# Fitting a helical minibinder to limonene-1,2-epoxide hydrolase

A protein surface made largely of prolines, aliphatic side chains and loop backbone poses a mixed chemical problem. Its nonpolar parts call for a close fit, while its polar groups need new partners if they are to give up water. The site considered here, on limonene-1,2-epoxide hydrolase from Mycobacteriales, combined a helix with several such loops and a few charged residues.

The target sequence was: MTSKIEQPRWASKDSAAGAASTPDEKIVLEFMDALTSNDAAKLIEYFAEDTMYQNMPLPPAYGRDAVEQTLAGLFTVMSIDAVETFHIGSSNGLVYTERVDVLRALPTGKSYNLSILGVFQLTEGKITGWRDYFDLREFEEAVDLPLRG

The starting design, a 71-residue minibinder that faced the site with two helices, was: MSEEAIRLLAGFLIRAVAVVYRVAKSRGERDRRLAAIFENLEKALARARRDPETERLFFRFAREEYRRQRR

Backbone model:
């Protein structure tokens, strides 16, 4: 069951704060929508060959193949059921998102609305870097799924 | 893909399976949750077969984690 994500009190009242203002921002929002496919083969099409992905509490993956394998591995144990981006903006060639991902642990069926600050770098419309900052321990405890042994 | 990242992903799987056995309330529930996890693992391993060393390391680290938990 997917919960409706309630707007937090700190979210901007300006409706444009979550809307794309640049082509790279538009691509990032499209990628955010694609996350709920839970399909690493589809997601990797957004990435360049020379790229990286890191959930910052965990080790990085460098190169398109490693990124795809990391995404596929995460999807063996969890599902992304919804993504809501509250703020998006750009500075110095980087795109930033402040968002919530609704994550469901497959072993327990428990879900958690995980607050994430994301950083994206794109070159010629492809992701060359994606880093997500969040509290891993909060997620692990909420859904009873240890990710960092 | 780094050896440490492969070890981490193998650990995810073994720990997830252990959690299923701890929390499932019936054999039917356990079998459904494991089936979903293993179906996704099959997809992940099919992709990793383009890199045989990654697949070998993944299974090696999964076996090591399983043995460690049994001690």
């Amino acid at each position: 069951m997917t919960s409706k994500i309630e707007q937090p009190r700190w979210a901007s009242k300006d409706s444009a704060a979550g809307a794309a203002s640049t082509p790279d921002e538009k691509i990032v929002l499209e990628f955010m929508d694609a996350l709920t496919s839970n399909d690493a083969a589809k997601l990797i099409e957004y990435f360049a060959e020379d790229t990286m992905y890191q959930n910052m509490p965990l080790p990085p993956a460098y190169g398109r193949d490693a990124v795809e394998q990391t995404l596929a591995g995460l999807f063996t144990v969890m599902s992304i059921d919804a993504v809501e981006t509250f703020h998006i903006g750009s500075s110095n060639g980087l795109v930033y998102t402040e968002r919530v991902d609704v994550l469901r642990a497959l072993p327990t069926g428990k879900s958690y609305n995980l607050s994430i600050l994301g950083v994206f770098q794109l070159t010629e419309g492809k992701i060359t870097g994606w880093r997500d900052y969040f509290d891993l321990r909060e997620f692990e405890e909420a859904v009873d799924l240890p990710l960092r042994g | 893909m780094s050896e440490e990242a492969i070890r981490l992903l193998a650990g995810f799987l073994i720990r997830a399976v252990a959690v299923v056995y701890r929390v499932a309330k019936s054999r039917g529930e356990r079998d459904r949750r494991l089936a979903a996890i293993f179906e996704n693992l099959e997809k992940a391993l099919a992709r990793a077969r383009r890199d045989p060393e990654t697949e070998r390391l993944f299974f090696r680290f999964a076996r090591e984690e399983y043995r460690r938990q049994r001690r």

All structures and all changes in binding described here came from computation, and none was measured. Each variant carried one mutation, made in the best design so far and compared with it.

## The arginines of binder helix 2

Arg33 to Tyr in the binder was predicted to weaken binding. The arginine had lain against the target's Pro107 and Thr108 and hydrogen-bonded to their backbone. With tyrosine, no reliable model of the complex emerged, so there were no new contacts to inspect. A rigid phenol probably could not imitate a flexible chain tipped with several hydrogen-bond donors.

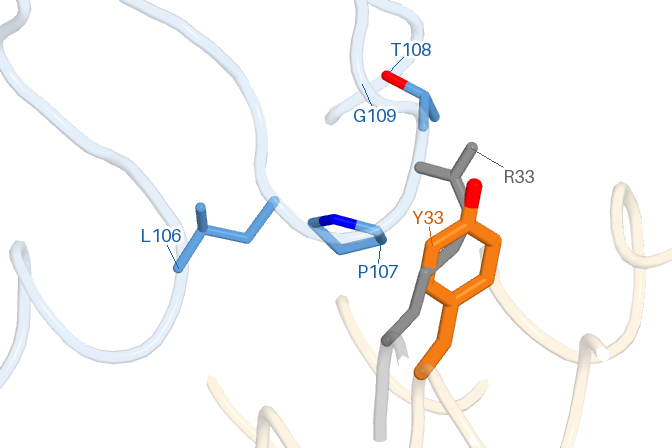
Arg33 to Tyr beside target residues Leu106 to Gly109, with the old side chain in gray, the new one in orange and the target's residues in blue. Throughout, dashed lines are the polar contacts of just the one model drawn; the text counts only contacts that most of the models share.

The Arg47 to Lys variant seemed, in the prediction, to bind about as strongly as the starting design. Lysine kept both the side-chain packing and the salt bridge with the target's Glu68, although binder Leu9 lost touch with target Gly73. The two long, positive side chains appeared interchangeable here, and arginine stayed.

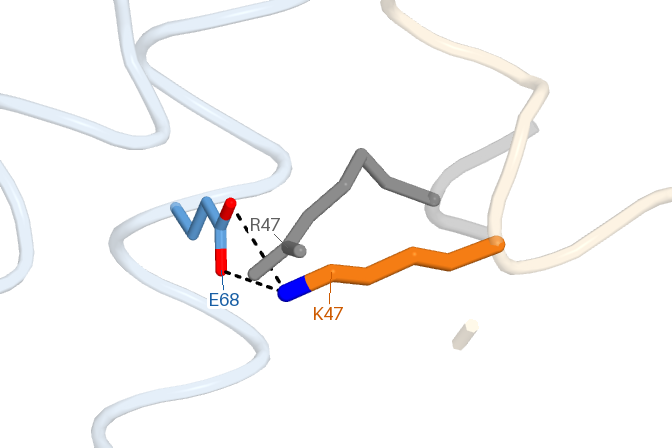
Arg47 to Lys beside the target's Glu68.

Set against the starting design, the Arg33 to Trp variant had inferior predicted binding. Like tyrosine, it left the binder without a dependable placement. An indole has a hydrogen-bond donor, but holds it in a bulky, flat frame that presumably could not reach the loop backbone as arginine had.

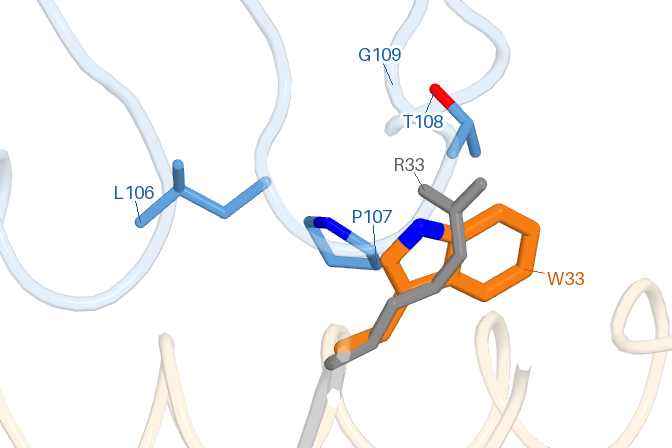
Arg33 to Trp beside the target's Leu106, Pro107, Thr108 and Gly109.

## The nonpolar residues around target Pro107

Ile37 to Thr in the binder lowered the predicted affinity. Isoleucine had rested on the target's Pro107, whereas the threonine variant could not be positioned with confidence. Threonine keeps the branch at the beta carbon but is shorter and carries a hydroxyl, so it probably made a poorer cover for the proline ring.

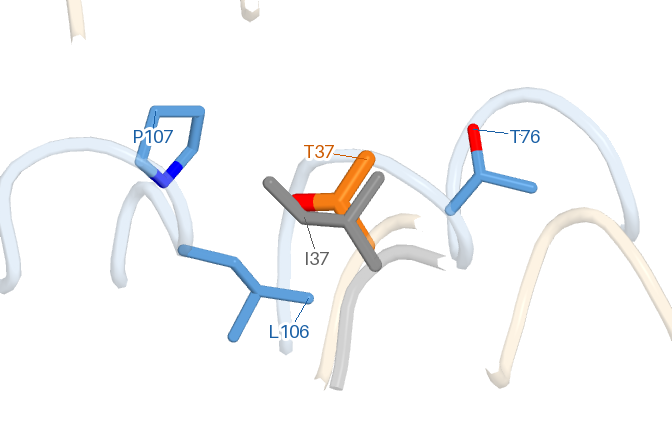
Ile37 to Thr near the target's Thr76, Leu106 and Pro107.

The Ala16 to Leu variant was expected to bind far less strongly than the starting design. The alanine methyl had been tucked against the target's Val77 and Pro107, and leucine gave no trustworthy bound structure. The likely explanation was crowding, since extra hydrophobic surface helps only where there is room for it.

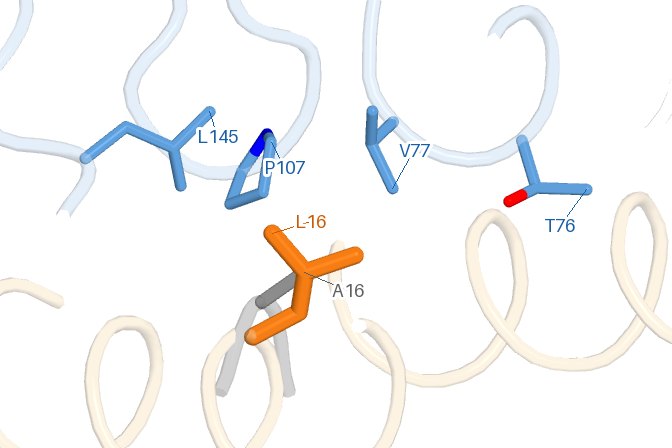
Ala16 to Leu among the target's Thr76, Val77, Pro107 and Leu145.

The Val20 to Phe variant also fell below the starting design in computed binding. Valine had touched the target's Pro107, and with phenylalanine the arrangement of the complex became uncertain. Aromatic rings often stack well on proline, but this one may have been too large for the space.

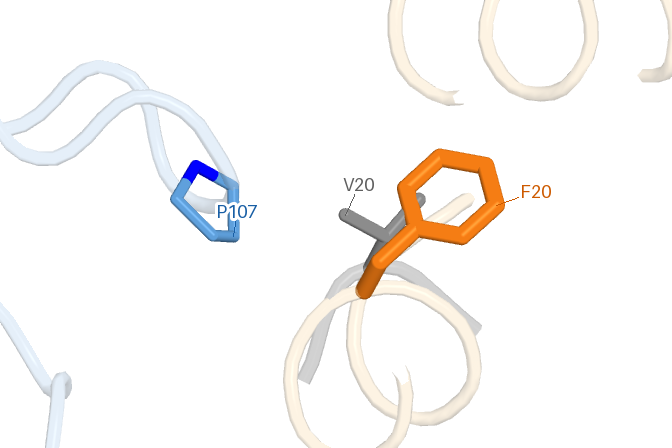
Val20 to Phe beside the target's Pro107.

Val19 to Phe, one residue earlier in the binder, was predicted to weaken binding greatly. This valine also met the target's Pro107, and again no credible complex was obtained. Taken together, the mutations at positions 16, 19 and 20 suggested that helix 1 already fitted closely around the proline.

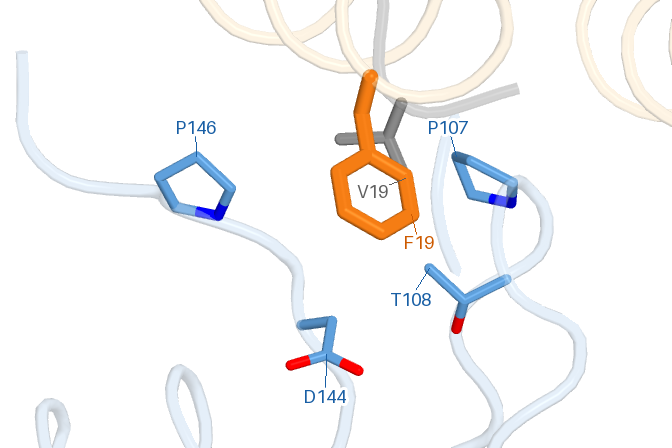
Val19 to Phe near the target's Pro107, Thr108, Asp144 and Pro146.

The Ala16 to Val variant appeared to bind less strongly in the model. Valine preserved alanine's contacts with the target's Val77 and Pro107, and binder Val19 even gained one with target Pro146, so the contacts alone did not explain the loss. A tight space would fit both results at this position, with valine costing less than the larger leucine. The binder was still unchanged.

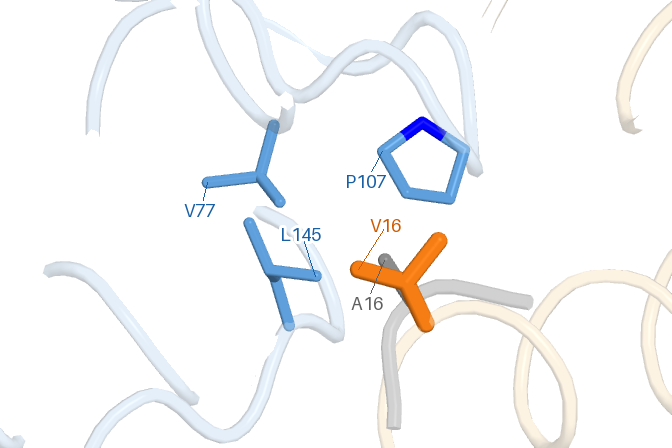
Ala16 to Val among the target's Val77, Pro107 and Leu145.

Compared with the starting design, the Ile37 to Leu variant was indistinguishable in predicted binding. Leucine stayed on the target's Pro107 and also reached Val77. Elsewhere, binder Ala5 met target Gln69, and binder Leu9 traded target Gly73 for Thr76. Alongside the threonine result, this suggested that position 37 needed nonpolar bulk more than a particular branching pattern. Isoleucine was retained.

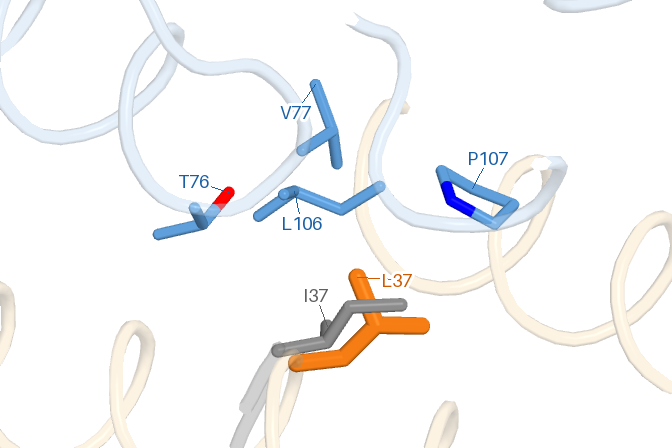
Ile37 to Leu near the target's Thr76, Val77, Leu106 and Pro107.

## The surfaces flanking the proline

Ala36 to Glu in the binder was predicted to strengthen binding. Alanine had made no consistent contact, while the longer glutamate lay against the target's Leu106. Binder Arg33 also shifted a hydrogen bond from the backbone of target Thr108 to that of Leu106. Glutamate's methylene groups may have covered the leucine while leaving the charge in water. The target's Arg104 was nearby, but no salt bridge to it was seen. This variant became the best design so far.

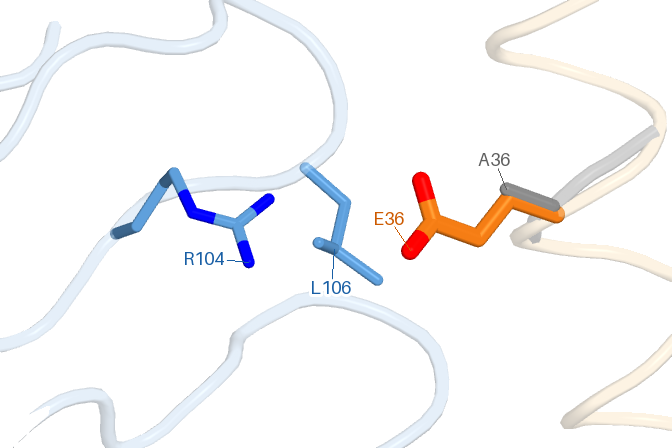
Ala36 to Glu beside the target's Arg104 and Leu106.

Made on top of Glu36, the Phe12 to Leu variant seemed to bind more strongly still in the prediction. Phenylalanine had contacted the target's Leu74, Val77 and Leu147. Leucine kept Val77 and Leu147 but exchanged Leu74 for Leu145, and binder Arg33 regained its hydrogen bond to the Thr108 backbone. The smaller side chain may have settled more easily into this aliphatic patch. Leu12 was carried forward with Glu36.

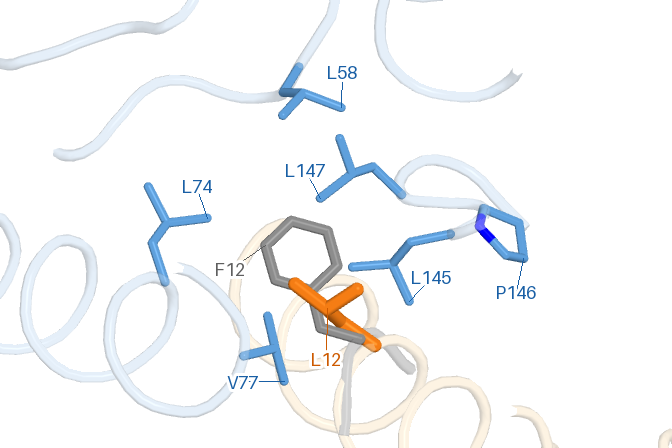
Phe12 to Leu among the target's Leu58, Leu74, Val77 and Leu145 to Leu147.

When the Ala48 to Leu variant was set against the best design so far, computed binding was about equal. Both residues only grazed the target's Gln69, so the added carbons apparently found nothing useful to cover. Alanine remained.

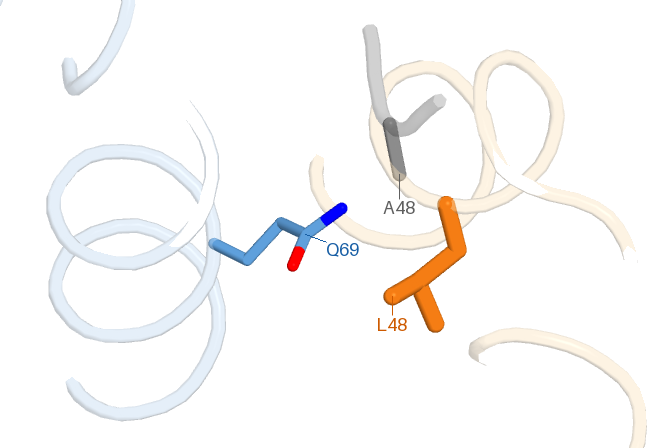
Ala48 to Leu near the target's Gln69.

Arg33 to Gln in the binder sharply reduced the predicted affinity. Glutamine still hydrogen-bonded to the backbone of the target's Pro107, but lost arginine's bond to Thr108 and its packing along both residues. Binder Met1 also left target Ala66. Since neither aromatic rings nor a shorter amide could stand in, the loop seemed to favor arginine's combination of reach, donors and perhaps charge.

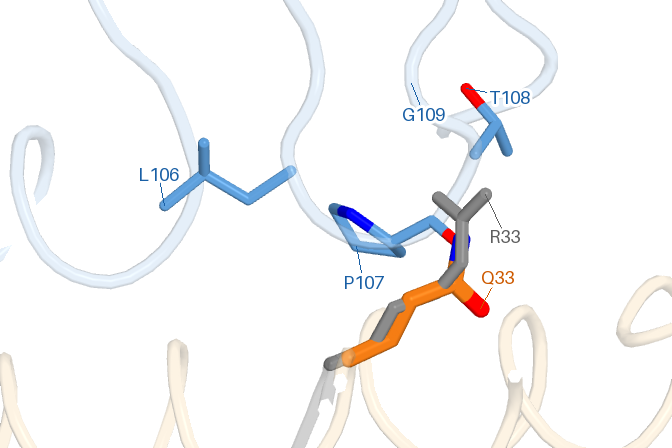
Arg33 to Gln beside target residues Leu106 to Gly109.

## Binder helix 1 and the target's C-terminal tail

The Arg15 to Leu variant was modelled as binding less strongly than the best design so far. Arginine had hydrogen-bonded to the backbone of the target's Pro146 and Leu147, whereas leucine could only lean on Leu145, Pro146 and Leu147. Other contacts shifted too: binder Met1, Glu4 and Leu8 lost some, Ala5 and Leu12 gained some, and Arg47 paired with target Asp39. Nonpolar contact evidently did not repay the lost hydrogen bonds, and Arg15 was kept.

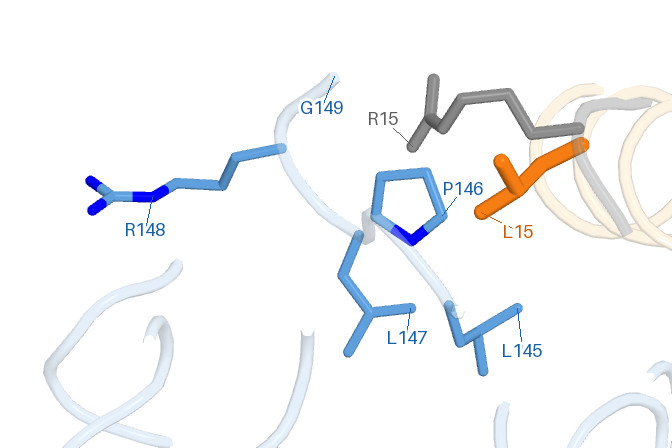
Arg15 to Leu beside target residues Leu145 to Gly149.

Against the same design, the Leu8 to Ile variant proved inferior in predicted binding. Leucine had covered the target's Leu58 and Pro59, but isoleucine held no lasting contact. Binder Met1, Glu4 and Leu12 also lost their hold on target Ala66, Pro59 and Leu145, respectively. Isoleucine branches closer to the backbone, which probably shortened its useful reach. A swap between isomers that had been neutral at position 37 was therefore unfavorable here.

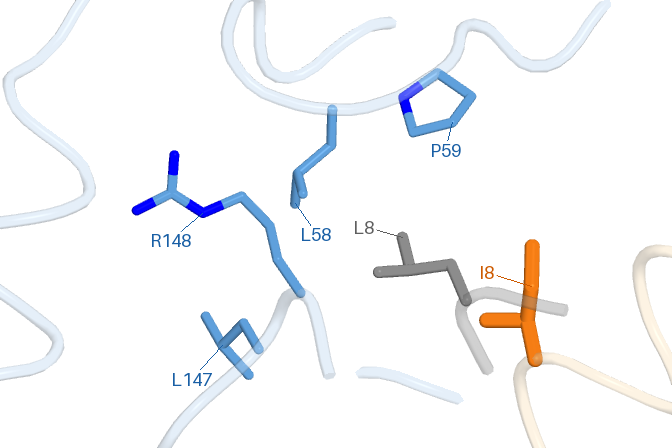
Leu8 to Ile near the target's Leu58, Pro59, Leu147 and Arg148.

## Binder helix 2 along the target's helix

Arg47 to Leu in the binder was predicted to strengthen binding by a large margin. Arginine had formed a salt bridge with the target's Glu68. Leucine instead nestled against Glu68 and Gln69, and its backbone hydrogen-bonded to Gln69, while binder Met1 lost contact with target Ala66. An exposed salt bridge often contributes little because water competes for both charges, so covering the carbon portions of these polar side chains may have been worth more. Leu47 joined Leu12 and Glu36 in the best design so far.

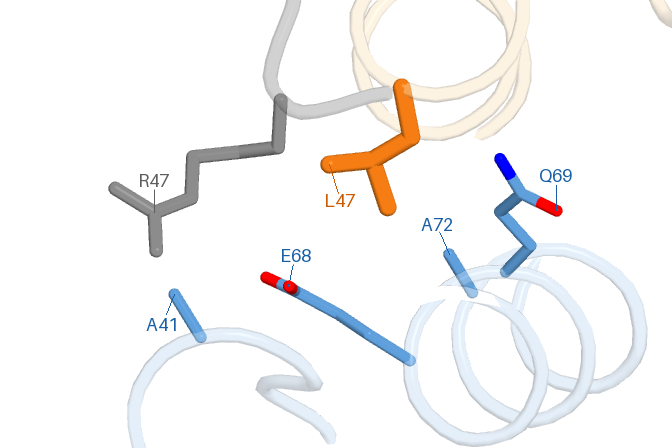
Arg47 to Leu near the target's Ala41, Glu68, Gln69 and Ala72.

The binder's Leu41 to Val variant looked about as strong in the prediction as this updated design. Either side chain rested on the target's Thr76, and with valine, binder Ile37 also touched target Leu106. That contact with Thr76 apparently did not require leucine's full length, but valine was not adopted.

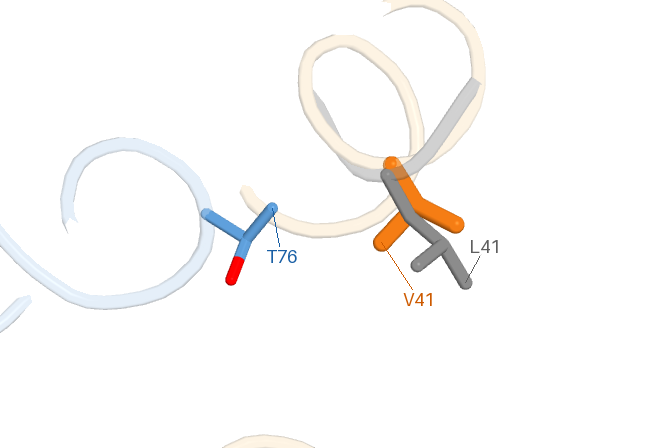
Leu41 to Val beside the target's Thr76.

Set against the best design so far, the Leu47 to Thr variant had weaker computed binding. Threonine only brushed the target's Ala41, Glu68 and Ala72, giving up leucine's close packing and the backbone hydrogen bond to Gln69. Binder Arg33 lost its bond to target Thr108, and binder Arg50 its salt bridge with Glu68. Leucine's advantage thus seemed to depend on its size and nonpolar surface, beyond merely lacking a charge, and it stayed.

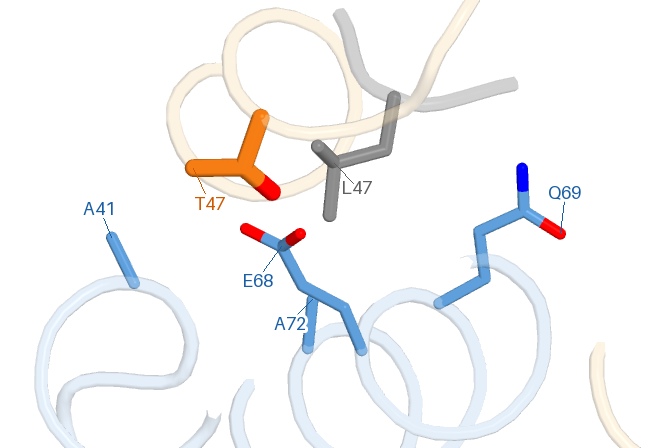
Leu47 to Thr near the target's Ala41, Glu68, Gln69 and Ala72.

Ala48 to Gly in the binder was predicted to weaken binding severely. Glycine, like alanine, only skimmed the target's Gln69, so the contacts offered no explanation. Alanine and leucine both favor helices and had performed alike here, which suggested that glycine's flexibility destabilized helix 2. The mutation was discarded.

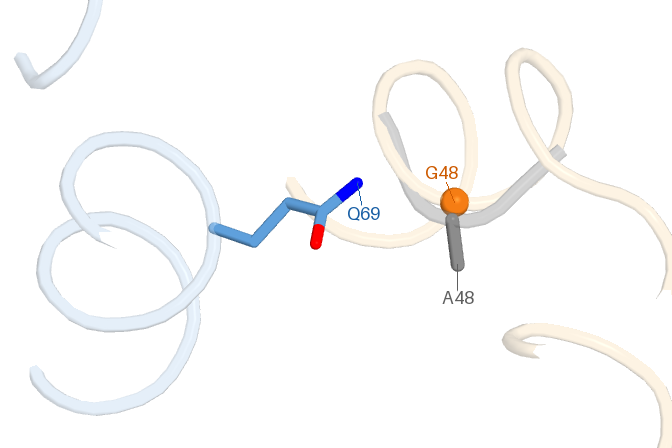
Ala48 to Gly near the target's Gln69.

## The interface as a whole

The best design overall combined Phe12 to Leu, Ala36 to Glu and Arg47 to Leu. It was predicted to bind far better than the starting design, with a confidently modelled interface.

Its sequence was: MSEEAIRLLAGLLIRAVAVVYRVAKSRGERDRRLAEIFENLEKALALARRDPETERLFFRFAREEYRRQRR

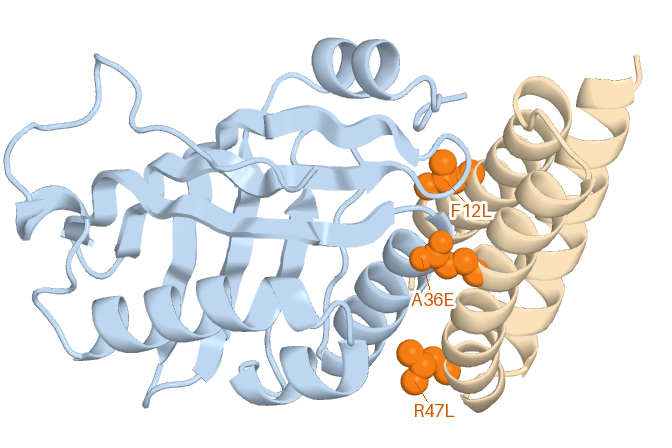
The whole final complex, with the target in pale blue, the binder in pale orange and the side chains that differ from the start as orange spheres.

The predictions favored a close nonpolar fit around the target's Pro107, supplied by a small Ala16, compact Val19 and Val20, and isoleucine or leucine at binder position 37. They also favored arginine at positions 15 and 33, hydrogen-bonded to the backbone of the target's tail and of the Pro107 loop.

Elsewhere, leucine was preferred at binder position 8 against target Leu58 and Pro59, at 12 against Val77, Leu145 and Leu147, and at 47 against Glu68 and Gln69. Glutamate at 36 usefully extended the interface to target Leu106. Position 41 accepted leucine or valine, and position 48 either of the helix formers alanine and leucine.

The changes to avoid, according to these predictions, were added bulk at positions 16, 19 and 20, replacement of either backbone-binding arginine, isoleucine at 8, a short polar residue in place of Ile37 or Leu47, and glycine at 48.